# Reading side-chain swaps in a nanobody against a bacterial toxin

The target is a toxin from the Terrabacteria group: MTHWHLETSPQFDKTARKLDQQTLHRVRAHLDQVCELEDPRTRGKGLTGKLAGYWRYRIGDYRVIVEIRDHALVIIAITIGHRSGVY

The starting binder is a nanobody (VHH): EVQLVESGGRLVRTGGSLRLSCAASGLTSSSGYSSWFRQAPGKEREVVADIFWSDGYAWHADFVKGRFTISRDNAKNTVYLQMNSLKPEDTAVYYCARTVYDGTRSKRHWGQGTQVTVSS

Structure prediction before any mutation:
């Protein structure tokens, strides 16, 4: 069974600390579930333009932008933001 | 400006050992991950190993597993590649790369490479 290592960036961590407990729990639970998928892309959307090659997950009103390193089985949560601020 | 300087590449005999270093300057954060790549003549550049600076989580490609070890020294902003049991097929230019998390994406910086030559 495939398991992905989750890495978070400093900017992700900074925003996550400001989230209410319930929202943070939902975000972490969603990312933990993604880390158990054989292909984490199946639950996300591939981005285009300046963010081509990156993926986005939607958790309620929040968006998490990730980088996926297949070789190392690592998912990097780079940014989390409210849908109005992430674009 | 982020700059990476590889060192340690040289001629060694089959079965020998070599340690590559990659010193970074111009970094404002210790986050992100470092990688070693190699490129042999006529071949595409291939990833050899990764290491994450936050927790030291490391990955090695199967073709070097058990022989090469990536490591880092946070105080010196330096990443290493210890290469043991060298084979002629390990002959390549070795590049270090540093990926930093910048805004909503990652940004990768490359060194100029260091030549490793393994003779029979």
């Amino acid at each position: 069974m495939t398991h992905w290592h989750l890495e978070t960036s400093p900017q992700f961590d900074k925003t996550a600390r400001k989230l209410d407990q319930q929202t943070l729990h939902r975000v972490r639970a969603h990312l933990d579930q993604v880390c158990e998928l054989e292909d984490p892309r199946t639950r996300g959307k591939g981005l285009t333009g300046k963010l081509a090659g990156y993926w986005r997950y939607r958790i309620g009103d929040y968006r998490v932008i990730v980088e996926i390193r297949d070789h190392a089985l690592v998912i990097i949560a780079i940014t989390i933001g409210h849908r109005s601020g992430v674009y | 400006e982020v700059q990476l300087v590889e060192s340690g590449g040289r001629l060694v005999r089959t079965g020998g050992s070599l340690r590559l270093s990659c010193a970074a300057s111009g970094l404002t954060s210790s986050s992100g991950y470092s990688s070693w790549f190699r490129q042999a003549p006529g071949k595409e550049r291939e990833v050899v190993a990764d290491i994450f600076w936050s927790d030291g989580y490391a990955w090695h490609a199967d073709f070097v597993k058990g022989r090469f070890t990536i490591s880092r020294d946070n105080a010196k902003n330096t990443v290493y590649l210890q290469m043991n049991s060298l084979k002629p097929e390990d002959t390549a230019v070795y590049y270090c790369a540093r990926t930093v998390y910048d805004g909503t994406r990652s940004k990768r910086h490359w060194g100029q490479g260091t030549q490793v030559t393994v003779s029979s």

The toxin's site centres on strands that mix hydrophobic I65, V74, I76 and I78 with polar H5 and T79 and charged E7, E67 and R69. Helices contribute P10, Q11, H71 and A72, and loops add S9, K50, L51 and Y54. All three nanobody CDR loops reach this surface. Numbering is sequential along each chain, not an antibody scheme.

All structures and binding changes here are computed predictions, unconfirmed by experiment. Each mutant is compared with the parent sequence, the best design so far.

## 1. D102R

D102R in CDR3 is predicted to bind far better. Aspartate and arginine alike only graze the toxin's Q11, so direct contacts do not explain the gain. The charge reversal may act at longer range or alter the loop's preferred shape. This mutant becomes the parent sequence.

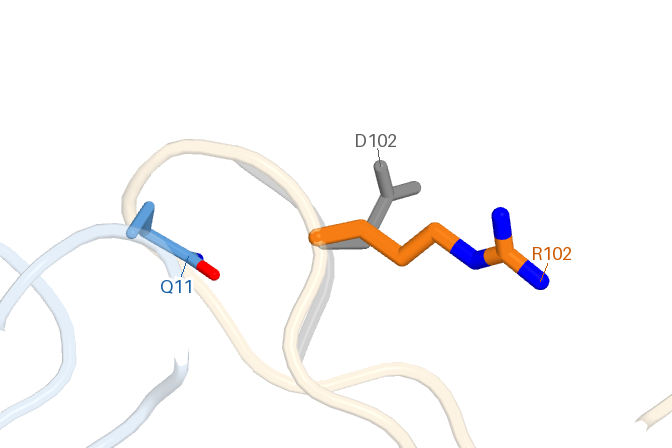
D102R, with the old side chain in gray, the new one in orange and toxin Q11 in blue. The close-ups each come from a single predicted structure, whose polar contacts are dashed; the text counts only contacts that most of the models share.

## 2. G103Y

The predicted effect of G103Y in CDR3 is negative. Glycine's backbone hydrogen-bonds to the toxin's Q11, whereas tyrosine loses that bond and merely brushes Q11, I78 and T79. The loop may need glycine's flexibility to present its backbone, and the swap is dropped.

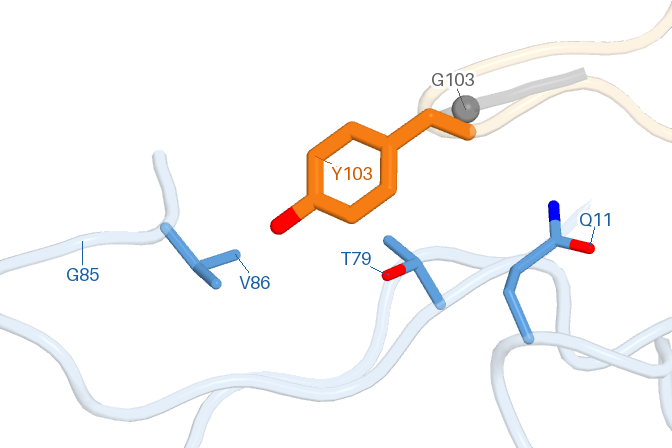
G103Y beside toxin Q11, T79, G85 and V86.

## 3. F52W

F52W in CDR2 is expected to hurt badly. Phenylalanine rests against the toxin's E7, V74 and I76. Tryptophan reaches R69 and A72 but leaves I76, while binder Y101 loses contact with toxin E7. The larger ring probably fits poorly and disturbs its neighbours.

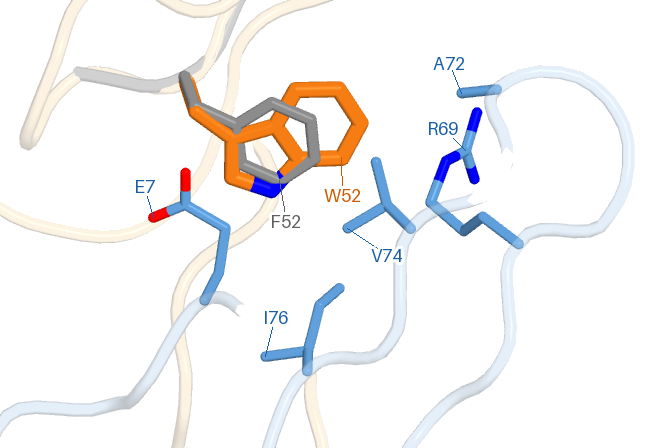
F52W among toxin E7, R69, A72, V74 and I76.

## 4. F52P

F52P is predicted to be severely damaging. No reliable bound arrangement emerges, so there are no new contacts to read. Proline removes the aromatic ring covering the toxin's V74 and I76 and constrains the backbone, and either change could matter.

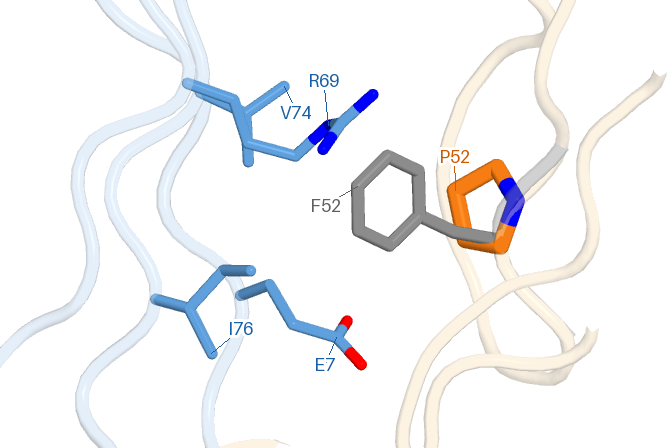
F52P laid onto the parent's pose, with toxin E7, R69, V74 and I76.

## 5. S106E

The CDR3 swap S106E is predicted to diminish binding sharply. The backbone bond to the toxin's Y54 survives, but serine's hydrogen bond to E67 gives way to a close approach of negative charges. Binder Y33 also loses its bond to that glutamate. Repulsion is a likely cause.

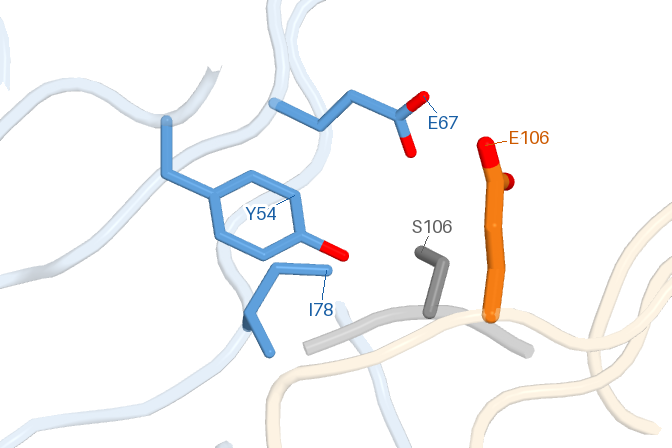
S106E near toxin Y54, E67 and I78.

## 6. R105F

With R105F in CDR3, the nanobody is predicted to bind worse. Arginine lies against the toxin's L51 and Y54 and hydrogen-bonds to the backbone of K50. Phenylalanine keeps the packing but not the bond, suggesting that hydrophobic contact does only part of the job.

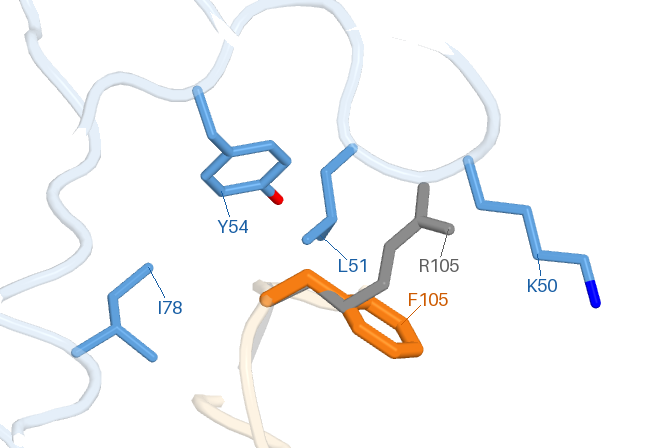
R105F with toxin K50, L51, Y54 and I78.

## 7. W59V

W59V in CDR2 has a strongly negative predicted effect. Tryptophan covers the toxin's H71 and A72 and hydrogen-bonds to the H71 backbone. The mutant cannot be placed with confidence, plausibly because valine has neither the broad surface nor the side-chain donor.

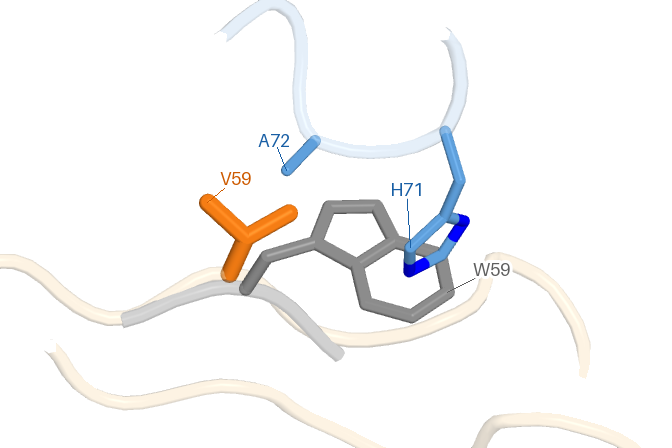
W59V beside toxin H71 and A72.

## 8. D55T

D55T in CDR2 is predicted to bind far worse. Aspartate hydrogen-bonds to the toxin's H5 despite sitting near the like-charged E7. Threonine bonds to E7 instead, while binder S54 and Y101 lose their own bonds to it. Relieving an apparent repulsion seems to cost a more useful network.

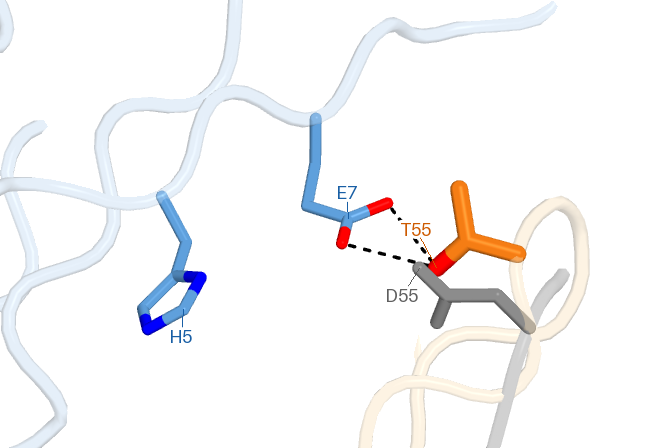
D55T with toxin H5 and E7.

## 9. Y33F

Y33F in CDR1 is expected to hurt. The ring still meets the toxin's R69 and I76, but without the hydroxyl its hydrogen bonds to E67 and R69 disappear. Binder Y101 switches from toxin E7 to E67, which apparently does not compensate.

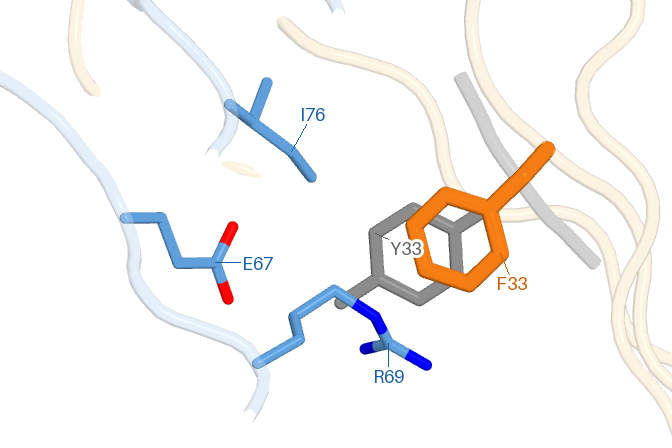
Y33F against toxin E67, R69 and I76.

## 10. R105W

R105W is predicted to be highly damaging. Like phenylalanine, tryptophan retains contact with the toxin's L51 and Y54 and forfeits the bond to the K50 backbone. The contacts do not show why it fares worse still, though its bulk may contribute.

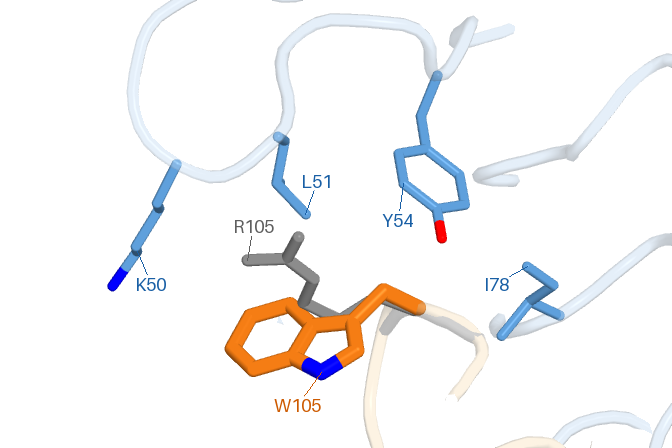
R105W near toxin K50, L51, Y54 and I78.

## 11. F52T

The F52T mutant is predicted to bind much worse, and its position on the toxin is uncertain. A short, branched threonine probably cannot span the toxin's E7, V74 and I76 as phenylalanine does.

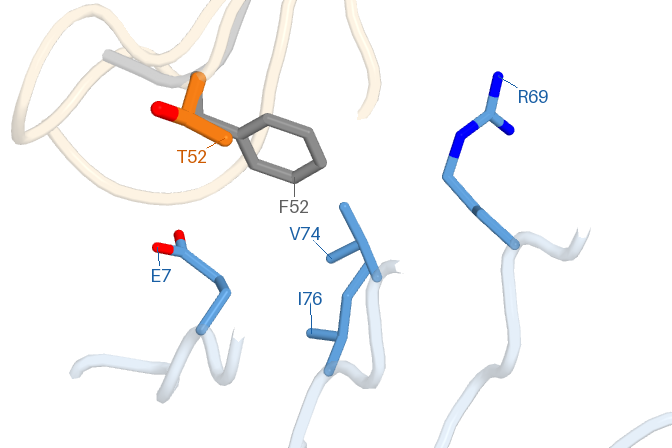
F52T overlaid on the parent's pose, with toxin E7, R69, V74 and I76.

## 12. F52N

For F52N, the predicted effect is strongly negative. No dependable complex is obtained, and a polar amide would be a poor partner for the toxin's V74 and I76. Together, the swaps here suggest that both size and hydrophobic character matter.

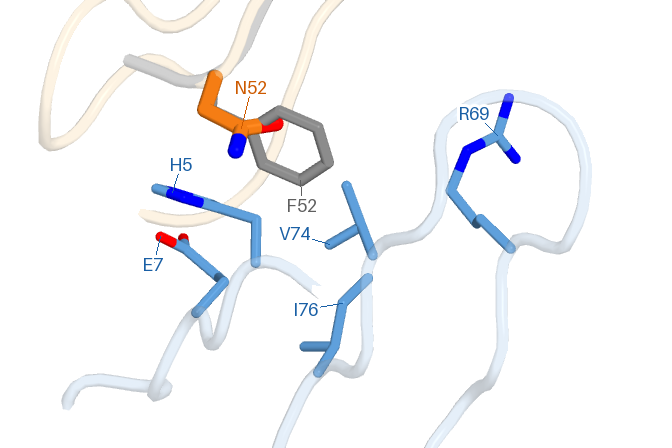
F52N laid onto the parent's pose, with toxin H5, E7, R69, V74 and I76.

## 13. S31T

S31T in CDR1 is predicted to diminish binding greatly. Serine sits against the toxin's P10, whereas threonine finds no lasting partner. The nanobody shifts, and its R105 leaves toxin L51. The original arrangement may lack room for even an extra methyl group.

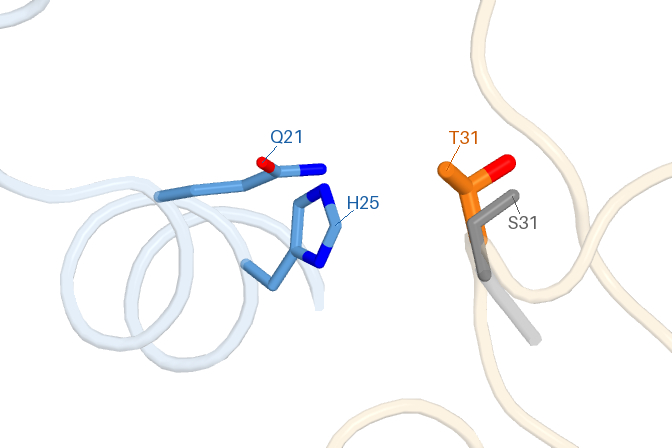
S31T, with the old binder laid onto the new pose and toxin Q21 and H25 drawn.

## 14. Y57G

Y57G in CDR2 is expected to hurt severely. Tyrosine lies across the toxin's H5 and V74 and hydrogen-bonds to the A72 backbone. The mutant yields no trustworthy placement, presumably because glycine removes that surface and loosens the backbone.

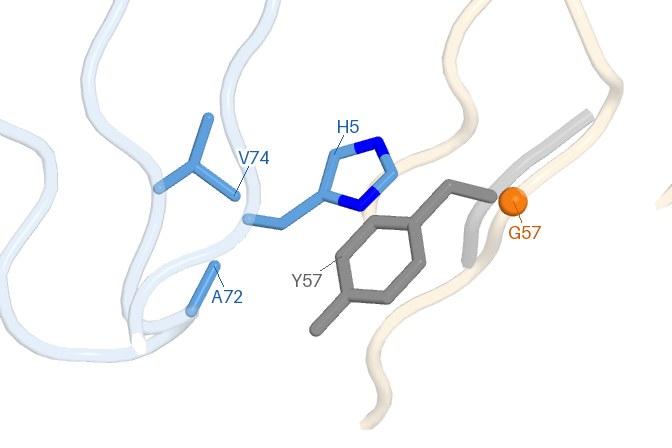
Y57G overlaid on the parent's pose, with toxin H5, A72 and V74.

## 15. T104D

T104D in CDR3 is predicted to be advantageous. Threonine contacts the toxin's I65 and T79, while aspartate settles against L51. A negative charge may suit the loop carrying toxin K50, but no salt bridge appears, so the reason is uncertain. The parent sequence now carries D102R/T104D.

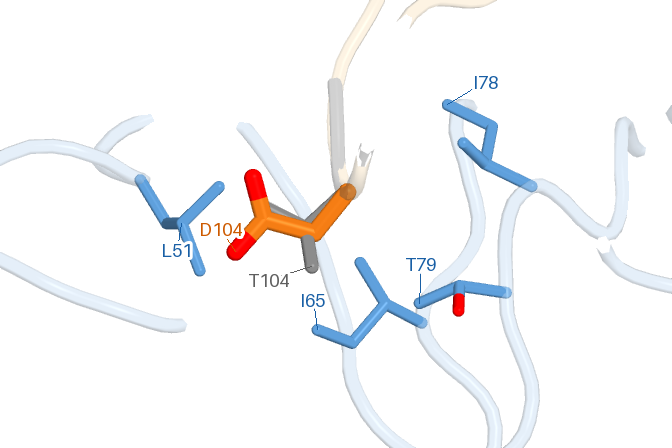
T104D among toxin L51, I65, I78 and T79.

## 16. Y101Q

With Y101Q in CDR3, the nanobody is predicted to bind far worse. Tyrosine touches the toxin's E7, S9 and I76 and hydrogen-bonds to E7, while the mutant has no convincing bound model. Glutamine can also form hydrogen bonds, so the ring is probably the greater loss.

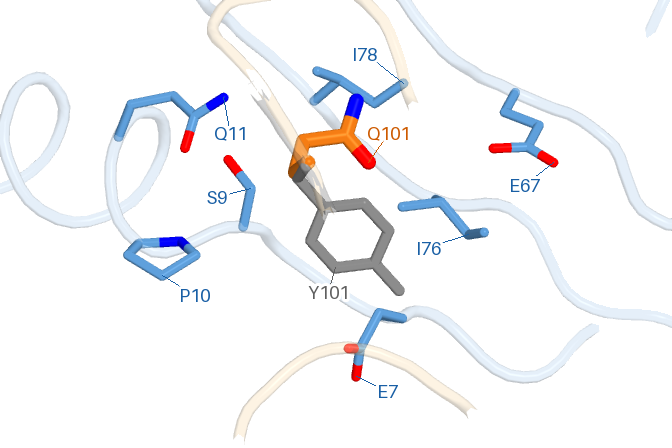
Y101Q laid onto the parent's pose, with toxin residues including E7, S9 and I76.

## 17. R108E

R108E in CDR3 is predicted to boost binding. Arginine sits near the toxin's R69, another positive charge. Glutamate makes no persistent contact itself, but binder S35 gains a hydrogen bond to that arginine and binder D50 now packs against it. Relief of repulsion seems to outweigh the lost bond between binder Y57 and toxin A72. The swap joins the parent sequence.

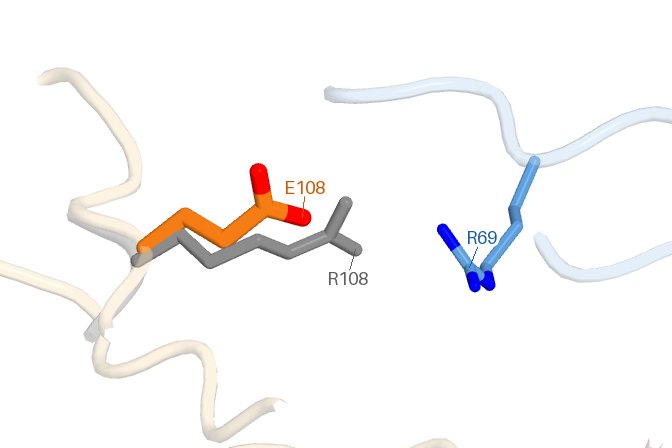
R108E with toxin R69.

## 18. S106K

The predicted effect of S106K is negative. Lysine keeps the backbone bond to the toxin's Y54 and replaces serine's hydrogen bond to E67 with a salt bridge, but brings positive charge near R69. Binder Y33 also loses contact with toxin I76. With opposite toxin charges nearby, a long side chain of either sign probably meets repulsion. Serine stays.

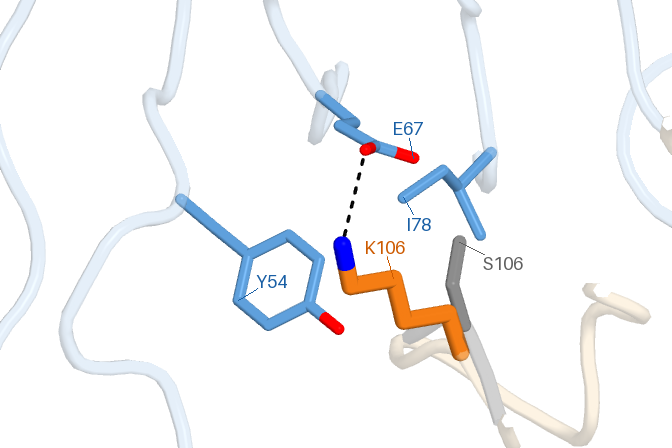
S106K beside toxin Y54, E67 and I78.

## The resulting design and what the toxin favors

The best design is D102R/T104D/R108E, predicted to bind far better than the start, with a confidently modelled interface.

Its sequence is: EVQLVESGGRLVRTGGSLRLSCAASGLTSSSGYSSWFRQAPGKEREVVADIFWSDGYAWHADFVKGRFTISRDNAKNTVYLQMNSLKPEDTAVYYCARTVYRGDRSKEHWGQGTQVTVSS

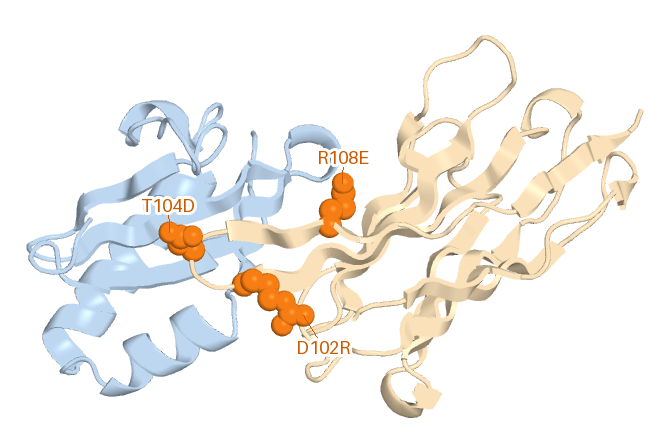
The final complex, with the toxin pale blue, the nanobody pale orange and the D102R/T104D/R108E side chains as orange spheres.

The predictions favor keeping the nanobody's aromatic core. Its F52, Y57 and Y101 cover the toxin's V74 and I76 patch, its W59 meets toxin H71 and A72, and its Y33 offers a hydroxyl to toxin E67 and R69. The rings of Y57 and Y101 seem more important than their hydrogen bonds, which the final model lacks.

Around that core, the favored binder keeps small residues at S31, G103 and S106. It also keeps D50 paired with toxin R69, D55 bonded to toxin H5, and R105 reaching the backbone of toxin K50. The predicted gains come from CDR3 charge changes outside the aromatic core: arginine at 102, aspartate at 104 and glutamate at 108. These run in both directions, so placement appears to matter more than net charge.

The predictions argue against resizing the binder's core aromatics, enlarging its small contact residues, trading its hydrogen-bonding groups for purely hydrophobic contact, or adding like charges beside the toxin's E67 and R69.